# Computed single-residue changes in a nanobody against an STAS domain-containing protein

The target is an STAS domain-containing protein from Desulfobacteraceae, possibly one domain of a longer chain.

Target sequence: MEIIQENTKGVEIFSVKGSLDSNTSTEFETRIYAALESGQRKLILNLEDLEYISSAGIRVMLKTTKDLKRMEGTVVLCALQDYVKEVFDIAGFDGYLNIEKSLEEAMVKI

Starting nanobody sequence: EVQLVESGGGLVQAGGSLRLSCVASGIKNSQALQAWYRQPPGNERDWVATILDDIIPYADSVKGRFTVSRDNAKNTLYLQMNSLEPEDTATYYCWDLKRPIWGQGTLVTVSS

This is the structural model for those sequences.
Amino acid sequence: MEIIQENTKGVEIFSVKGSLDSNTSTEFETRIYAALESGQRKLILNLEDLEYISSAGIRVMLKTTKDLKRMEGTVVLCALQDYVKEVFDIAGFDGYLNIEKSLEEAMVKI
Amino acid sequence: EVQLVESGGGLVQAGGSLRLSCVASGIKNSQALQAWYRQPPGNERDWVATILDDIIPYADSVKGRFTVSRDNAKNTLYLQMNSLEPEDTATYYCWDLKRPIWGQGTLVTVSS
């Protein structure tokens, strides 16, 4: 798993490559919450290169969404690959998570 | 072999309550992502709620009336349905991501 983190116009963008399993999801969560502790409130999770996600990875995304709503911030997920999108569709997350087709669309919405 | 069995459905008057159960056999302790769906007569299957640990999102139509819980020692997922309305009439299904299969469903009929 590789995570590239950058800030563009006050938006913290996390680009995740590879797999989010039990081990890698812990590192991902740590980096997200470090950004929240530093005051970031607008996050994009660019999942273009994410090929696999476990329940642990999904949990991080659900918790981040909930916590940012409470902090009056926003997280947007984008560019889901087919397998990951199918998991989210079956689990019924369309109405809970902010999901956009591409990074460009996520930047517009946020 | 893994099997999901829903139970607890039946006929109830509007305003009533029912508790549905989903028992998983062949899996001992599930901590995976699980969900409840329902299929109203003549319609497609609709998402009701999902449970992942302590995170339990609900569909807006059931929020505040339905509660999901889980007893991992019994491999059982529950759906407590309160303040039932005729629009809640459906066959209710459970689903588990770790073994992505559907159960047979349990019919809930809410009369006015």

No binding was measured: every structure and every outcome below comes from a structure prediction model. Residues are numbered sequentially along each chain, not by an antibody scheme.

## 1. T50F

The first candidate carries T50F, a change in the binder's CDR2. With it, the nanobody is predicted to rank below the parent sequence as a binder. In the parent, the T50 side chain hydrogen-bonds to the backbone of target A91 and rests against target F93. The model gives no reliable placement for F50. Phenylalanine cannot form that side-chain hydrogen bond, which probably contributes to the loss. The parent sequence stays as it was.

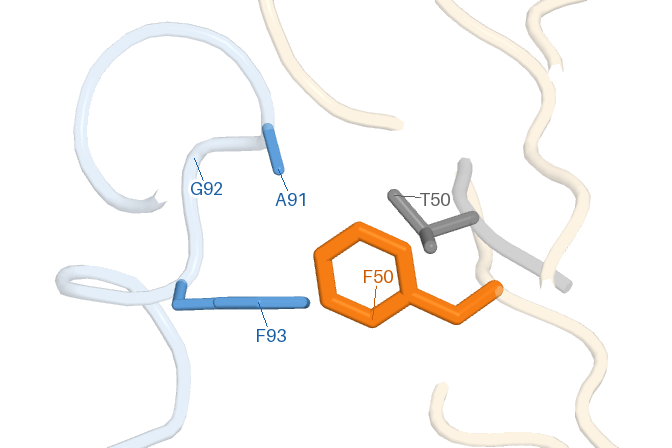
Close-up of T50F with target residues A91, G92 and F93; the old side chain is gray, the new one orange and the target's residues blue. Dashes in these pictures mark polar contacts in a single prediction; the text goes by what most predictions agree on, which may be fewer bonds.

## 2. L52E

This candidate changes another CDR2 residue, L52E. The change is likely detrimental to binding the target, relative to the parent sequence. L52 lies against S55, I58, R59 and L62 on a target helix, a surface with a substantial greasy part. E52 has no dependable modelled position. A likely reason is that a charged side chain is poorly suited to the nonpolar contacts with I58 and L62, even with R59 close by. L52 is kept.

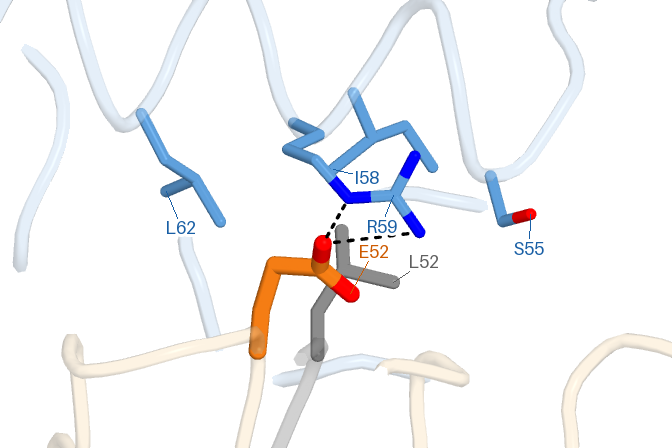
Close-up of L52E with target residues S55, I58, R59 and L62.

## 3. L97K

In CDR3, the candidate carries L97K. Following this change, the binder–target complex shows essentially unchanged predicted binding. L97 packs against target V87, and K97 still does. Lysine's long hydrocarbon portion can plausibly stand in for leucine against valine, which would fit the level result. With no predicted gain, the change is not carried forward.

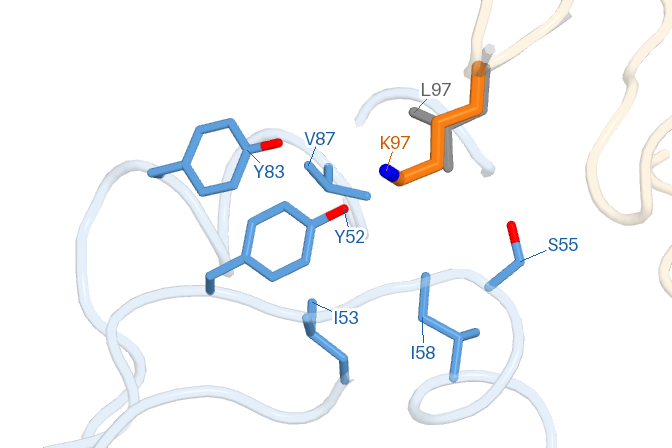
Close-up of L97K with target residues Y52, I53, S55, I58, Y83 and V87.

## 4. L52Y

This candidate returns to CDR2 with L52Y. Provided the change is present, the binder's hold on the target is predicted to loosen. The leucine's contacts are again those with target S55, I58, R59 and L62, and the model does not settle on a trustworthy position for Y52. Tyrosine is larger than leucine and carries a polar hydroxyl; either feature may suit this patch less well. The parent sequence keeps L52.

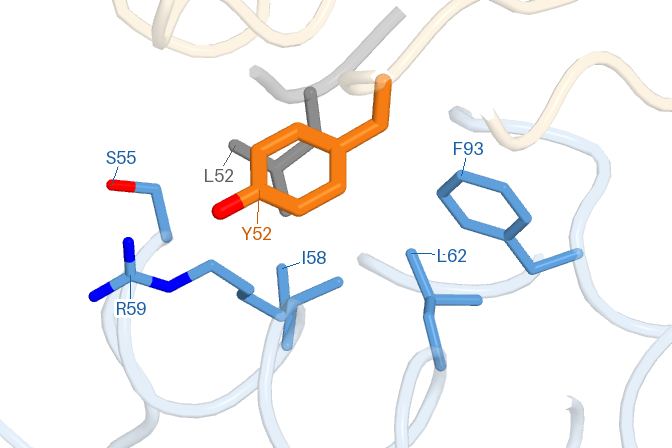
Close-up of L52Y with target residues S55, I58, R59, L62 and F93.

## 5. I55R

The next candidate carries I55R, also in CDR2. The modeled complex suggests that this change, versus the parent sequence, greatly loosens binding to the target. I55 sits against target L62 and K63. For R55 the predicted position is too uncertain to assign contacts. The arginine brings positive charge to a site beside a target lysine, so repulsion, together with the loss of a nonpolar side chain, is a reasonable explanation. I55 remains in the parent sequence.

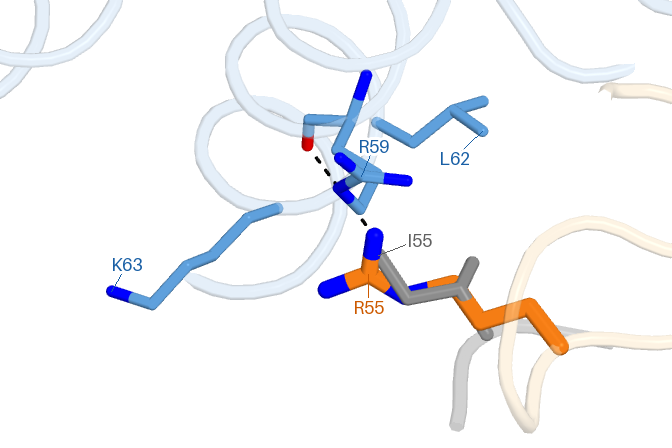
Close-up of I55R with target residues R59, L62 and K63.

## 6. P57L

This candidate changes P57L, near the end of CDR2. The change makes predicted binding stronger. P57 touches only Y96 in a target loop, whereas L57 reaches both Y96 and F93. Leucine's larger, flexible nonpolar side chain probably makes better use of these two aromatic neighbors. P57L is carried forward, and the parent sequence now contains L57.

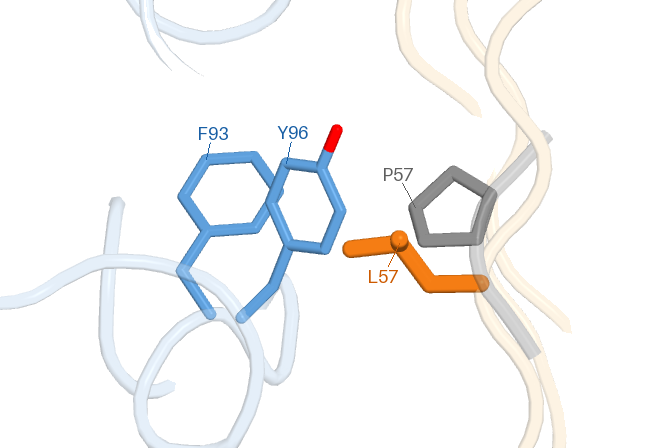
Close-up of P57L with target residues F93 and Y96.

## 7. I55F

On the L57 background, the candidate adds I55F. With this change, the nanobody likely ranks above the parent sequence as a binder, according to the prediction. Both the old isoleucine and the new phenylalanine lie against target L62. Elsewhere, the backbone of binder L33 gains a hydrogen bond to target S55, while binder L97 loses its contact with S55. The larger nonpolar surface of phenylalanine may help against L62, although the listed contact at position 55 is the same. I55F is carried forward alongside P57L.

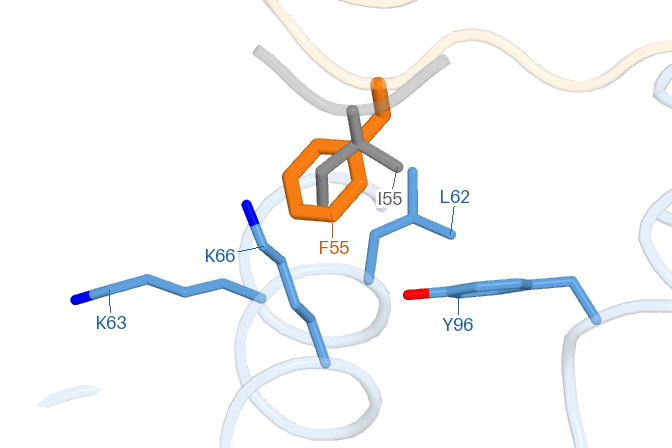
Close-up of I55F with target residues L62, K63, K66 and Y96.

## 8. L52F

The candidate now tests L52F. Relative to the parent sequence, the change is likely detrimental to binding the target. In the current model L52 contacts I58 and R59 on the target; F52 touches both, plus S55 and L62. Yet L33 loses its backbone hydrogen bond to S55, and both W47 and T50 lose their packing on A91. L33 also gains contact with I58, and binder D54 gains a salt bridge with K66. One inference is that the bulkier ring disturbs neighboring contacts, so wider contact at position 52 does not pay off. L52 is retained.

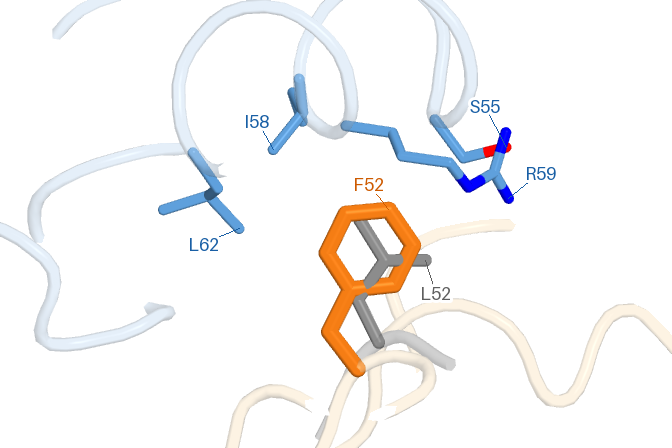
Close-up of L52F with target residues S55, I58, R59 and L62.

## 9. Q31Y

This candidate carries Q31Y in CDR1. Following the change, the complex shows unchanged predicted binding. Q31 makes only slight contact with target S55 and R59, and Y31 does much the same. Since the side chain contributes little before or after, its identity probably matters little here. The parent sequence keeps Q31.

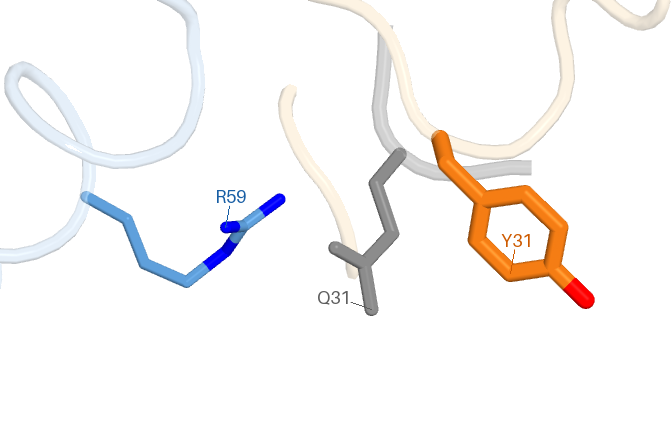
Close-up of Q31Y with target residue R59.

## 10. F55Y

The candidate changes the recently introduced phenylalanine, F55Y. Provided this change is present, the binder's hold on the target is expected to loosen. F55 packs against target L62; Y55 covers L62 and K63, but the backbone hydrogen bond from L33 to S55 disappears. The two side chains differ by one hydroxyl, so its added polarity is a plausible drawback beside L62. F55 stays.

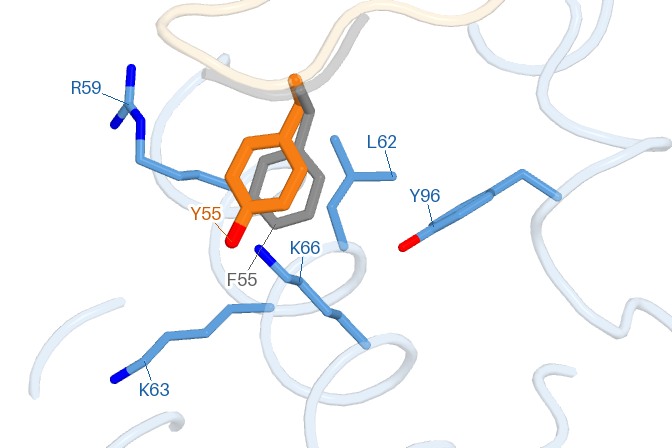
Close-up of F55Y with target residues R59, L62, K63, K66 and Y96.

## 11. D53P

In CDR2, this candidate carries D53P. The modeled complex suggests that the change, versus the parent sequence, loosens binding to the target. D53 both packs against target R59 and forms a salt bridge with it. P53 holds no lasting contact with the target. Neighboring D54 picks up a salt bridge with R59 and L33 gains contact with I58, but L33's backbone hydrogen bond to S55 is lost. Proline has no charge to pair with arginine, and D54 apparently does not make up the difference. D53 is retained.

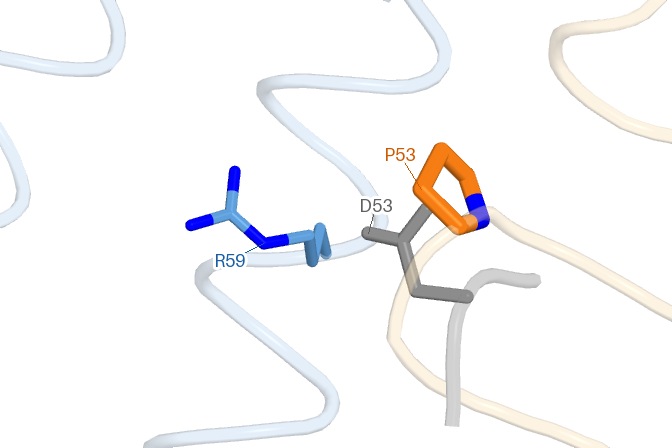
Close-up of D53P with target residue R59.

## 12. L97P

The CDR3 candidate here is L97P. The change makes predicted binding much weaker. L97 packs against target V87, but P97 keeps no stable contact with the target. T50 gains packing on F93, while the L33 backbone hydrogen bond to S55 goes missing. Proline is shorter and more rigid than leucine, which may leave V87 uncovered. L97 remains in the parent sequence.

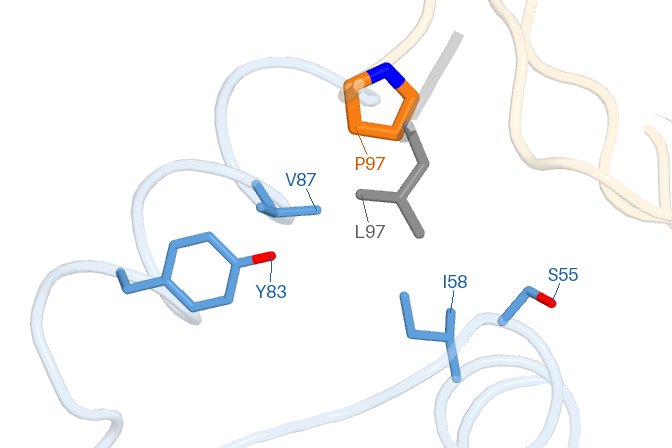
Close-up of L97P with target residues S55, I58, Y83 and V87.

## 13. Q31D

This candidate places an acid in CDR1, Q31D. With it, the nanobody likely ranks alongside the parent sequence in predicted binding. Q31 brushes S55 and R59 on the target; D31 only brushes S55. T50 gains contact with F93 and L97 with S55, while L33 loses its backbone hydrogen bond to S55. The negative charge forms no recorded salt bridge with R59, consistent with the lack of a gain. Q31 is kept.

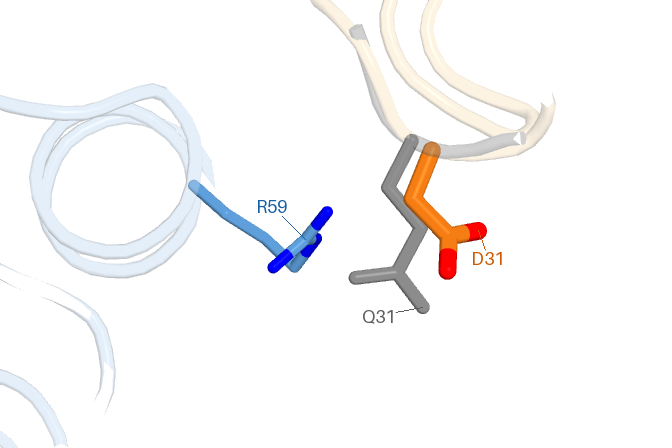
Close-up of Q31D with target residue R59.

## 14. A32V

The candidate carries A32V, next along CDR1. The change is likely beneficial for binding the target, relative to the parent sequence. Both A32 and V32 make only marginal contact with target S55, and no other contact changes are recorded. The contacts therefore do not explain the predicted gain. A32V joins P57L and I55F in the parent sequence.

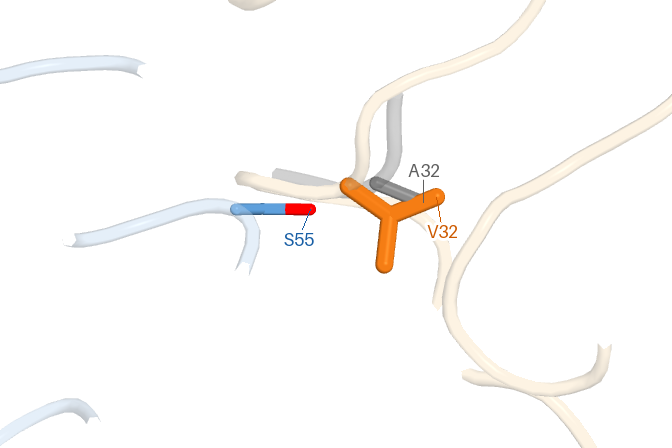
Close-up of A32V with target residue S55.

## 15. Q34H

This candidate changes Q34H in CDR1. Following the change, the complex shows severely impaired predicted binding. Neither Q34 nor H34 has a steady contact with the target. T50 gains packing on F93, and the backbone of Q31 loses a hydrogen bond to R59. That single loss hardly accounts for so large an effect; an indirect influence through the binder is possible, but the contacts do not show one. Q34 stays.

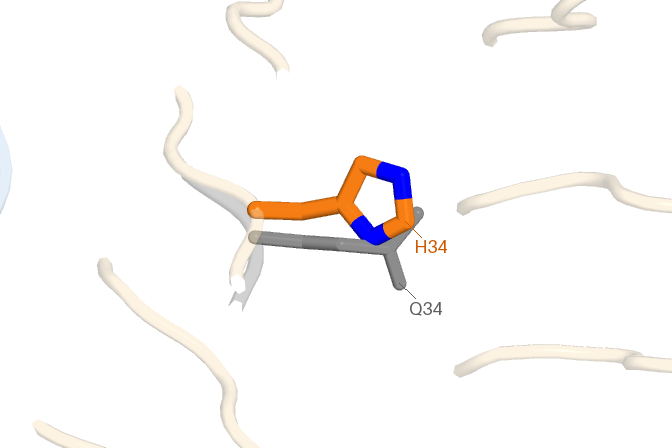
Close-up of Q34H, with no target residue close enough to be drawn.

## 16. L97F

The candidate carries L97F in CDR3. Provided this change is present, the binder's hold on the target is predicted to loosen. F97 still packs against target V87, as L97 does, but the backbone hydrogen bonds from Q31 to R59 and from L33 to S55 are both lost. The larger aromatic ring may fit less comfortably here than leucine. The parent sequence keeps L97.

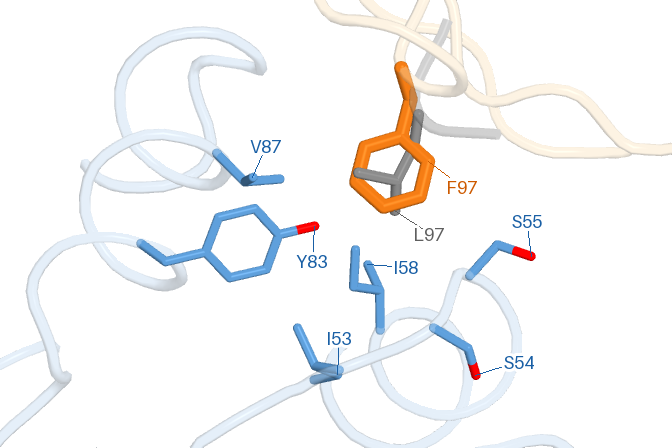
Close-up of L97F with target residues I53, S54, S55, I58, Y83 and V87.

## The best design

The best design overall is the parent sequence after A32V, combining P57L, I55F and A32V. It is predicted to bind far better than the starting nanobody.

Final nanobody sequence: EVQLVESGGGLVQAGGSLRLSCVASGIKNSQVLQAWYRQPPGNERDWVATILDDFILYADSVKGRFTVSRDNAKNTLYLQMNSLEPEDTATYYCWDLKRPIWGQGTLVTVSS

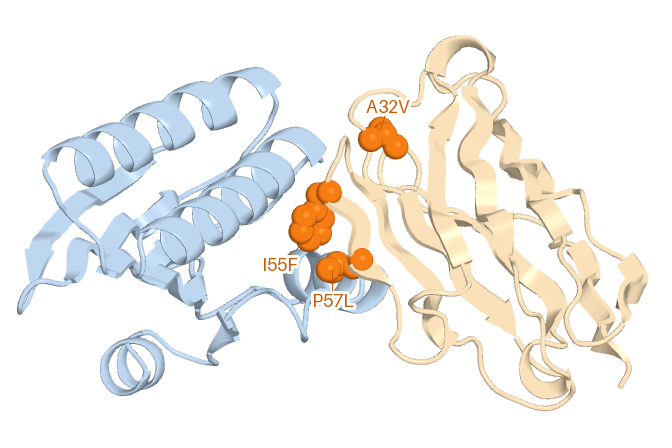
The whole final complex, with the target pale blue, the binder pale orange and the side chains that differ from the start shown as orange spheres.

## What this target favors in a binder

The predictions favor a largely nonpolar CDR2 with a few well-placed polar groups. Position 52 should stay leucine against the target's I58 and R59: glutamate, tyrosine and phenylalanine all fare worse. Position 55 favors phenylalanine near L62 and Y96; isoleucine and tyrosine are each predicted weaker than phenylalanine, and arginine is strongly disfavored beside K63. Position 57 prefers leucine to proline, reaching F93 and Y96.

Among the polar positions, D53 is worth keeping for its salt bridge with R59, and T50 for its side-chain hydrogen bond to the backbone of A91. In CDR3, position 97 needs a side chain that covers V87 without excess bulk: leucine and lysine are predicted equivalent, phenylalanine is worse and proline much worse. W95 on I90, and the framework residues Y37 and W47 near I90, A91 and G92, complete the modelled interface, but were never varied.

In CDR1, position 31 tolerates glutamine, tyrosine or aspartate. Valine is favored over alanine at 32, and histidine should be avoided at 34, though contacts explain neither result. More contact is not automatically better, as L52F shows.